Biochemist: How does a nanobody grip a site of prolines and small hydrophobic side chains, edged with charged residues and exposed backbone? That is the problem posed by this stress responsive protein from Pseudomonadota.

The target is MIKHIVLWRLKNKADVARVKQELESMRGKIPGLLSLEVGVNFAESSPVDLGLYTEFSDRAALNAYSDHPVHVPVKQAVGGLIQDRWVLDYEV

The starting nanobody is DVQLQESGGGLVQAGGSLRLSCAASGSISDFYMVGWWRQAPGKEREFVARILDDGSTLLADSVKGRFTISIDSAENTLALQMNRLKPEDTAVYYCFAYDEAVYWGQGTQVTVSS

Here is the predicted structure of the unmutated complex.
């Protein structure tokens, strides 16, 4: 089981709902993407605005996700809204 | 066994318009996502536009305001209206459909002369 976690700071916090909606459109639509959750930060001291938690069957599924035709349009829709991005990938 | 066939490509002057069509052997409404990608010489294939099964549309930033994507349910065709064409739009345009598998058309050449 592969976990892929991405955290973002947005250029404008008003875009959080749009980014969340675009990310959630991928749920259940990509082979090997087993789980998708988008969380909006509520902690005042955190630099992060929202995060994506995903689970993949294996590393091959995670690699195929990167350029998947469902994912590429989402990356393009949200990419200009992102100020900072941090990634954590781990296996359990 | 989905077959996709593009039409409407050709040579056009900068500032002109073209309309691409894509016919599918099955019902277009059966796909989660349908759309258009393009590939310029020496470059990777890039996203242009798509429609989801809920009707929502998305266009690449490079074509927003100039291109429109639509489905004609009666004709079972996907269309791309391309206005105010630029030389940078020169590419082979591919129709695609997705529902667990990706299906590509053969491509239609669009050439925009300066």
């Amino acid at each position: 089981m592969i976990k892929h976690i991405v955290l973002w700071r947005l250029k404008n916090k008003a875009d959080v709902a749009r980014v969340k909606q675009e990310l959630e459109s991928m749920r259940g639509k990509i082979p090997g993407l087993l789980s998708l959750e988008v969380g909006v930060n509520f902690a005042e001291s955190s630099p992060v605005d929202l995060g994506l938690y995903t689970e993949f069957s294996d590393r091959a599924a995670l690699n195929a996700y990167s350029d998947h035709p469902v994912h590429v349009p989402v990356k393009q829709a949200v990419g200009g809204l992102i100020q900072d991005r941090w990634v954590l990938d781990y296996e359990v | 066994d989905v077959q996709l066939q593009e039409s409407g490509g050709g040579l056009v002057q900068a500032g002109g318009s073209l309309r691409l069509s894509c016919a599918a052997s099955g019902s277009i409404s059966d796909f989660y996502m349908v759309g258009w990608w393009r590939q310029a010489p020496g470059k990777e294939r890039e996203f242009v536009a798509r429609i989801l099964d809920d009707g929502s549309t998305l266009l690449a930033d490079s074509v927003k305001g100039r291109f429109t994507i639509s489905i004609d349910s009666a004709e079972n065709t996907l269309a791309l209206q391309m206005n105010r064409l630029k030389p940078e739009d020169t590419a082979v345009y591919y129709c695609f459909a997705y529902d667990e598998a990706v299906y590509w058309g053969q491509g239609t050449q669009v050439t925009v002369s300066s």

Structural biologist: It has to cover the nonpolar surface while accommodating the polar rim. The structures and binding outcomes here all come from computation, with no measurement behind them. Numbering runs sequentially along each chain, without an antibody scheme. The starting design, our first reference, lies across the target's His68 to Val70 loop, the helix through Ala77, and a rim around Ser25 and Lys29.

Biochemist: What does Y98H do? The nanobody's Tyr98, in CDR3, lies against the target's His68 and Val70 and hydrogen-bonds to His68 and the Lys29 backbone.

Structural biologist: Predicted affinity is much lower, and no reliable pose emerges. Histidine is shorter and more polar, so it probably cannot both bridge the two target loops and cover Val70.

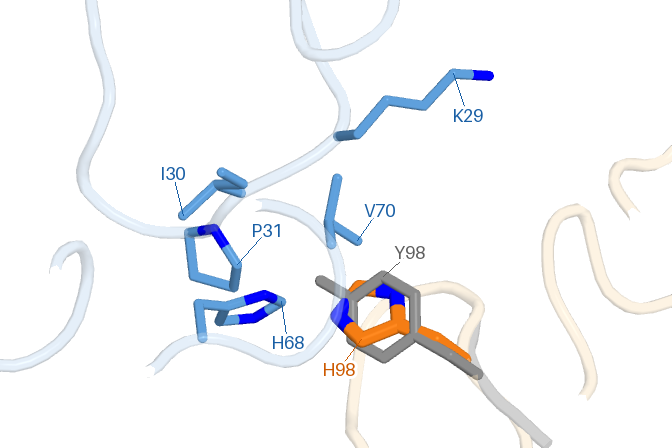
Y98H beside target Lys29, His68 and Val70, with the old side chain gray, the new one orange and target residues blue. The close-ups each come from a single predicted structure, whose polar contacts are dashed; the text follows the consensus of the predictions, so the two can differ.

Biochemist: What about R50P with V102L? Arg50 in CDR2 rests on the target's Pro73, and Val102 in CDR3 on its Pro69.

Structural biologist: The pair is predicted to be very harmful, and the binding mode becomes uncertain. Proline removes a long side chain and may distort the strand, but I cannot separate the two mutations.

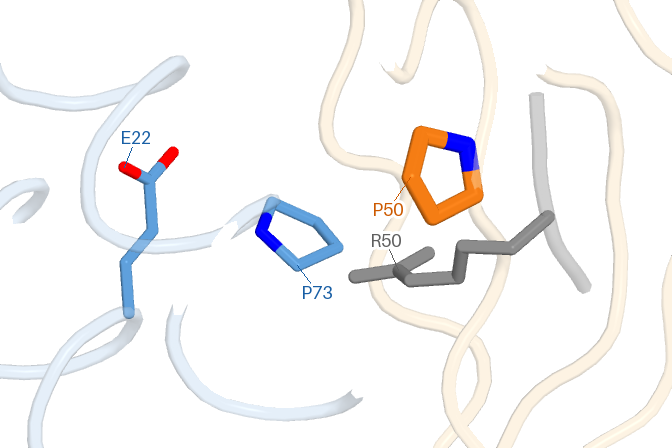
R50P near target Glu22 and Pro73.

Biochemist: And R50N with V102L, changing those same contacts with Pro73 and Pro69?

Structural biologist: That also comes out far behind in the prediction, without a dependable pose. Asparagine lacks proline's backbone constraint, so the loss of arginine, the shared V102L, or both could be responsible.

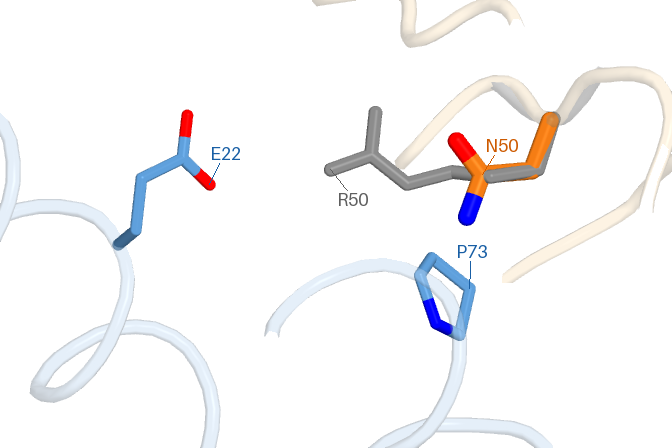
R50N, laid onto the reference pose, near target Glu22 and Pro73.

Biochemist: In CDR1, Tyr32 hydrogen-bonds to the target's Ser25 backbone and touches Lys29 and Val70, while Met33 covers Pro69 and Val70. What happens with Y32F plus M33L?

Structural biologist: The variant is a much poorer predicted binder. Phe32 keeps only Lys29, and Leu33 only Val70. Losing a hydrogen bond and some packing, with nothing gained, plausibly explains it.

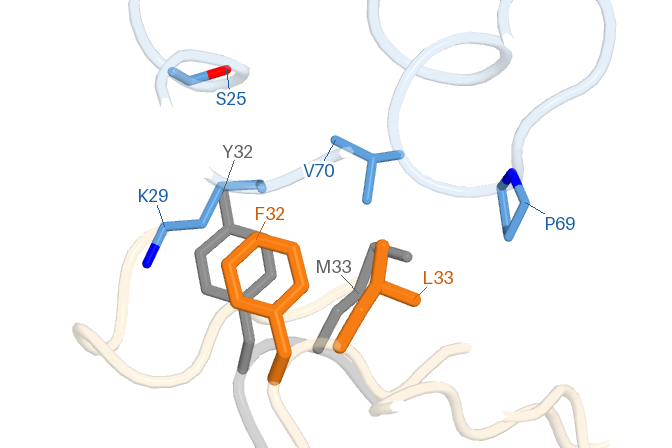
Y32F and M33L with target Ser25, Lys29, Pro69 and Val70.

Biochemist: How does Y98D fare, replacing the tyrosine that links the target's Lys29, His68 and Val70?

Structural biologist: It is predicted to be strongly deleterious, and the complex cannot be placed with confidence. Aspartate is probably too short for the bridge, and its charge would be costly to bury beside Val70.

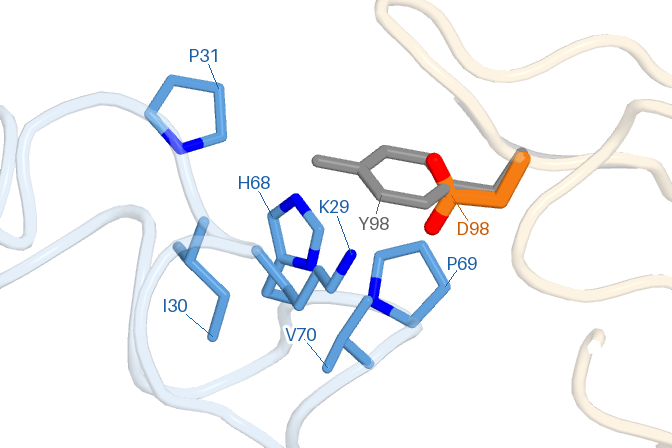
Y98D, laid onto the reference pose, near target Lys29, His68 and Val70.

Biochemist: What if M33L comes alone, changing just the methionine over Pro69 and Val70?

Structural biologist: Predicted affinity is lower, though less so than with Y32F included, suggesting that both contributed. Leu33 keeps Val70 but loses Pro69, probably because it has less reach than methionine.

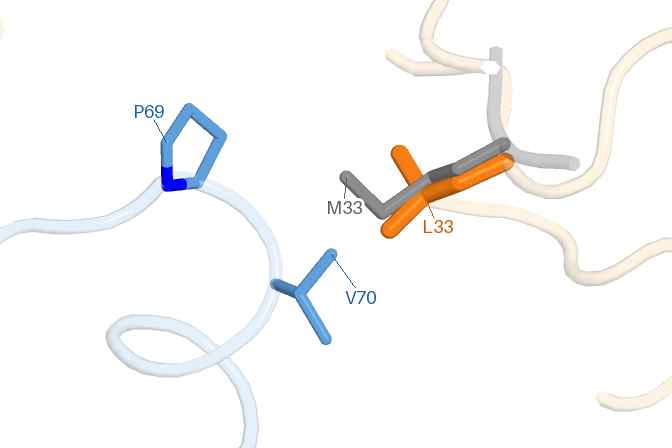
M33L beside target Pro69 and Val70.

Biochemist: Leu58 in CDR2 sits on Pro73 and Ala77 of the target helix. What about L58I?

Structural biologist: It comes out ahead in the prediction and becomes the reference. Isoleucine touches the same two residues, so the contacts do not explain the gain. Its branching may suit the strand or the helix surface better.

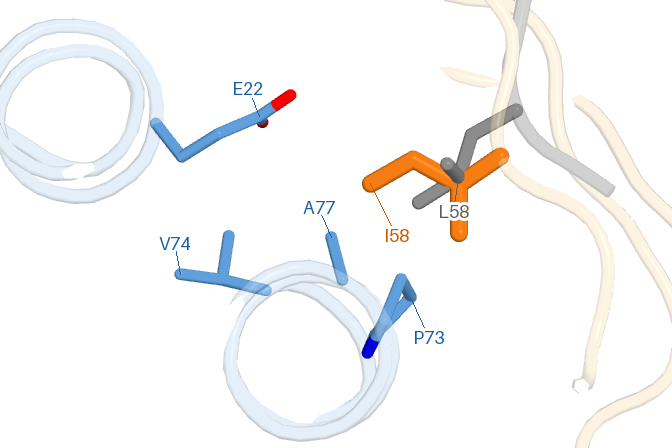
L58I beside target Pro73 and Ala77.

Biochemist: Take L52E with F96Q. Leu52 in CDR2 only grazes the target's Ser25, and Phe96 in CDR3 lies on its Pro69.

Structural biologist: Together they are predicted to be very harmful, leaving no trustworthy pose. Both replace hydrophobic side chains with polar ones, which may be costly to shield from water, but either could be the cause.

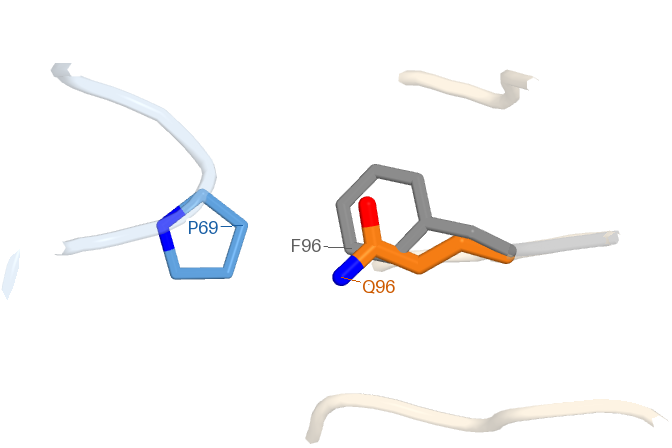
F96Q, laid onto the reference pose, near target Pro69.

Biochemist: And L52F alone, at that glancing contact with Ser25?

Structural biologist: Predicted affinity is far lower, and the pose is again uncertain. Such a slight contact does not explain this, although a rigid ring might crowd the rim or neighboring nanobody residues.

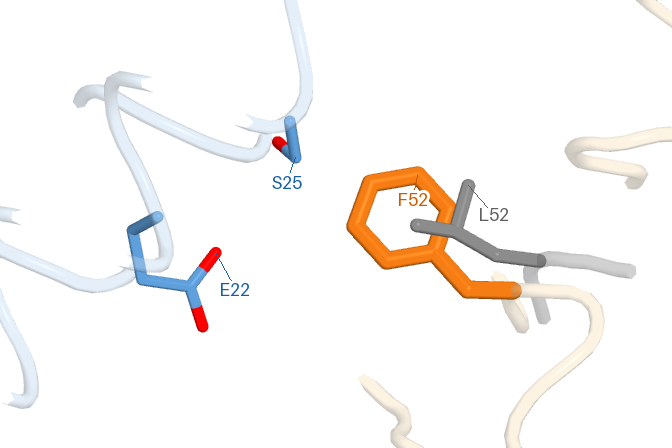
L52F near target Glu22 and Ser25.

Biochemist: What does Y98V do? In this reference, Tyr98 bonds to the Lys29 backbone and lies against His68 and Val70.

Structural biologist: It is a poorer predicted binder. Val98 keeps only Val70, and the nanobody's Met33 loses Pro69. Retaining some hydrophobic contact may be why it suffers less than histidine or aspartate did, but valine cannot supply the hydrogen bond.

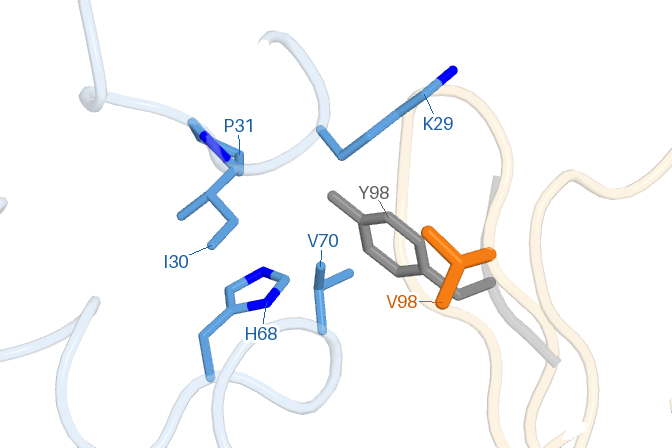
Y98V near target Lys29, His68 and Val70.

Biochemist: How about F96L, exchanging the ring on the target's Pro69 for an aliphatic side chain?

Structural biologist: That is predicted to be beneficial, and it joins L58I in the reference. Leu96 still touches Pro69, while the nanobody's framework Trp37 shifts from the target's Val72 to Pro73. The smaller side chain may let the surfaces settle together.

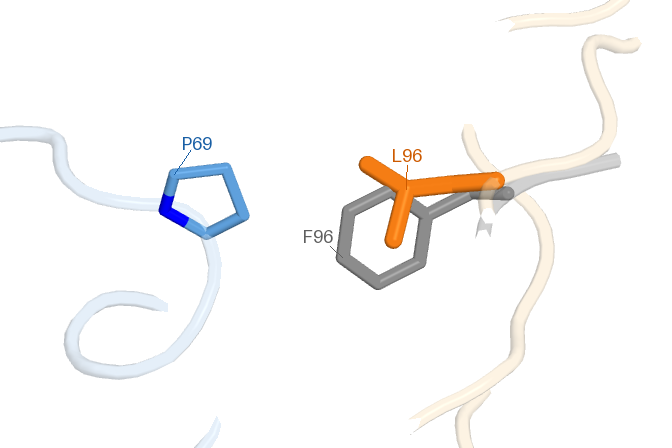
F96L beside target Pro69.

Biochemist: What about R50K, which keeps the charge of the arginine resting on Pro73?

Structural biologist: It falls far behind in the prediction, with no credible pose. With no second mutation involved, positive charge alone appears insufficient. Arginine's length and flat guanidinium group may matter, though its one packing contact hardly explains so large an effect.

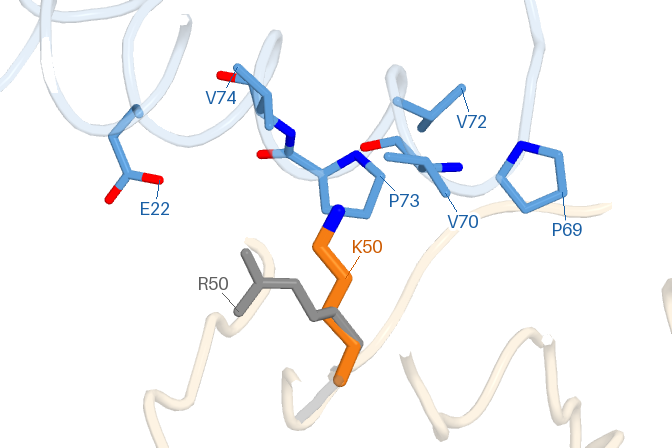
R50K, laid onto the reference pose, near target Glu22 and Pro73.

Biochemist: And I58D, where isoleucine covers Pro73 and Ala77?

Structural biologist: Predicted affinity is much lower. Asp58 loses both contacts and sits near the target's Glu22, while the nanobody's Tyr32 loses Val70. Lost packing and repulsion between the carboxylates are the likely reasons.

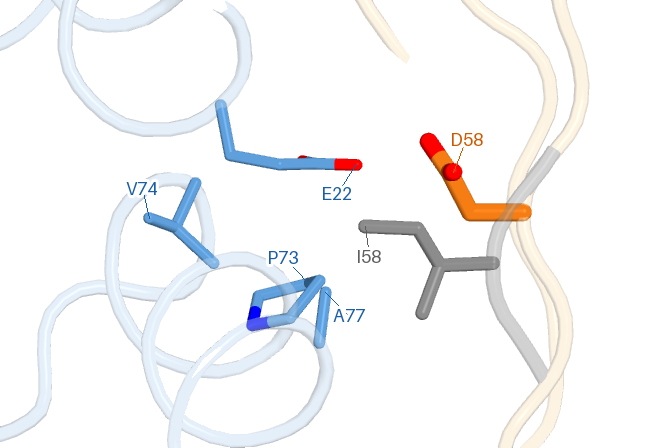
I58D near target Glu22, Pro73 and Ala77.

Biochemist: What happens with Y32L plus E100Y? Tyr32 bonds to the Ser25 backbone and touches Lys29 and Val70, while Glu100 in CDR3 just brushes the target's Pro31.

Structural biologist: The pair is predicted to be helpful, and both enter the reference. Leu32 only skims Lys29, but Tyr100 hydrogen-bonds to the target's Gly28 backbone and lies against Lys29 and Pro31. The nanobody's Asp53 also gains a salt bridge to Lys29, while its Leu96 and Val102 lose Pro69. The new hold on the rim may outweigh the losses, though neither mutation can be credited alone.

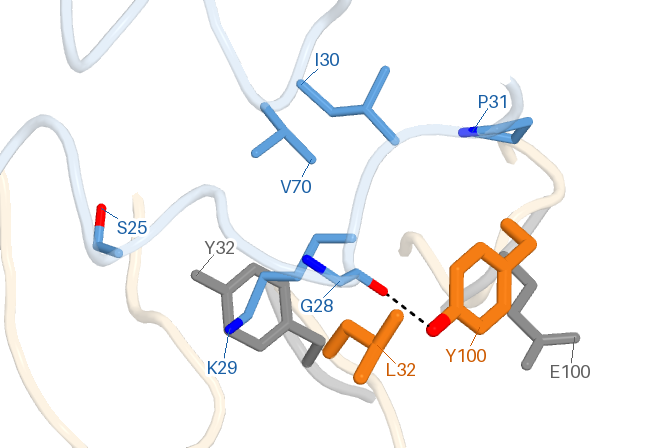
Y32L and E100Y with target Ser25, Gly28, Lys29 and Pro31.

Biochemist: How does M33L behave in this reference, where methionine still covers Pro69 and Val70?

Structural biologist: Here it is predicted to be neutral, so Met33 stays. Leu33 again keeps only Val70, but Leu96 regains Pro69 and the nanobody's framework Phe47 picks up the target's Val72. Those contacts may compensate, so the cost of this mutation seems to depend on its surroundings.

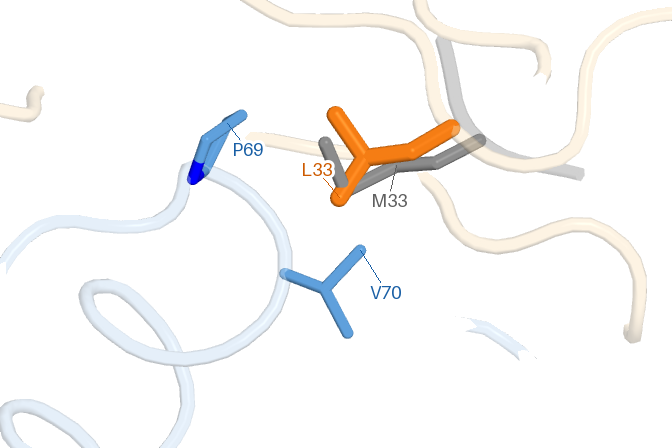
M33L in the updated nanobody, beside target Pro69 and Val70.

Biochemist: Leu52 now lies against the target's Lys29. What does L52R do?

Structural biologist: It is predicted to be deleterious. Arg52 hydrogen-bonds to Ser25 but brings positive charge close to Lys29. The Asp53 salt bridge disappears, Tyr100 loses Pro31, and Met33 loses Val70. Phe47 gains Val72, and Leu96 and Val102 regain Pro69, but that apparently cannot offset the disturbed rim.

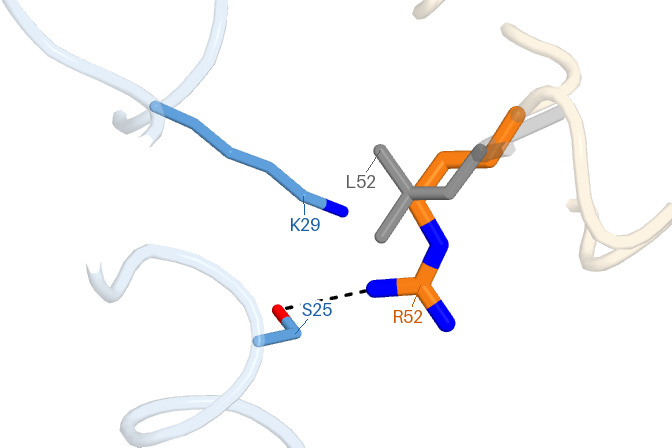
L52R near target Ser25 and Lys29.

Biochemist: Which design comes out best overall?

Structural biologist: The one carrying Y32L, L58I, F96L and E100Y. It is a far better predicted binder than the start, with a confidently modelled interface.

Its sequence is DVQLQESGGGLVQAGGSLRLSCAASGSISDFLMVGWWRQAPGKEREFVARILDDGSTILADSVKGRFTISIDSAENTLALQMNRLKPEDTAVYYCLAYDYAVYWGQGTQVTVSS

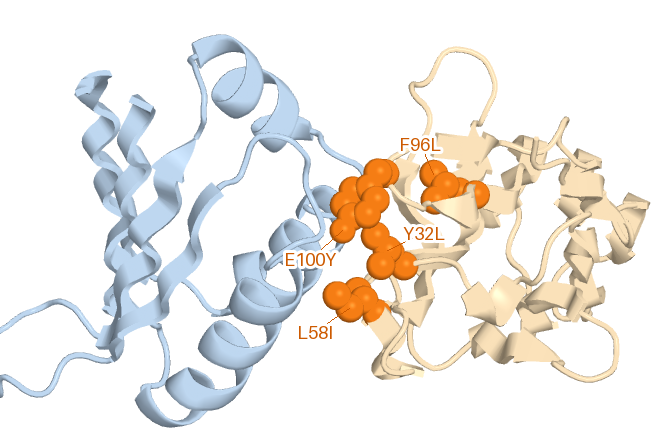
The final complex, with the target pale blue, the nanobody pale orange and side chains that differ from the start as orange spheres.

Biochemist: So what does this target want from a binder?

Structural biologist: The predictions favor hydrophobic cover over its Pro69, Val70, Pro73 and Ala77, supplied by the nanobody's Met33, Trp37, Phe47 and Ile58, with arginine at position 50 against Pro73. Isoleucine is preferred to leucine at 58, and leucine to phenylalanine at 96.

At the rim, they favor tyrosines that both pack and hydrogen-bond to target backbone: Tyr98 to Lys29, while also engaging His68, and Tyr100, introduced together with Leu32, to Gly28. The target's Lys29 is further held by Leu52 and a salt bridge from Asp53.

They disfavor shorter side chains at 98, even a conservative lysine at 50, a ring at 52, and like charges placed near the target's Glu22 or Lys29.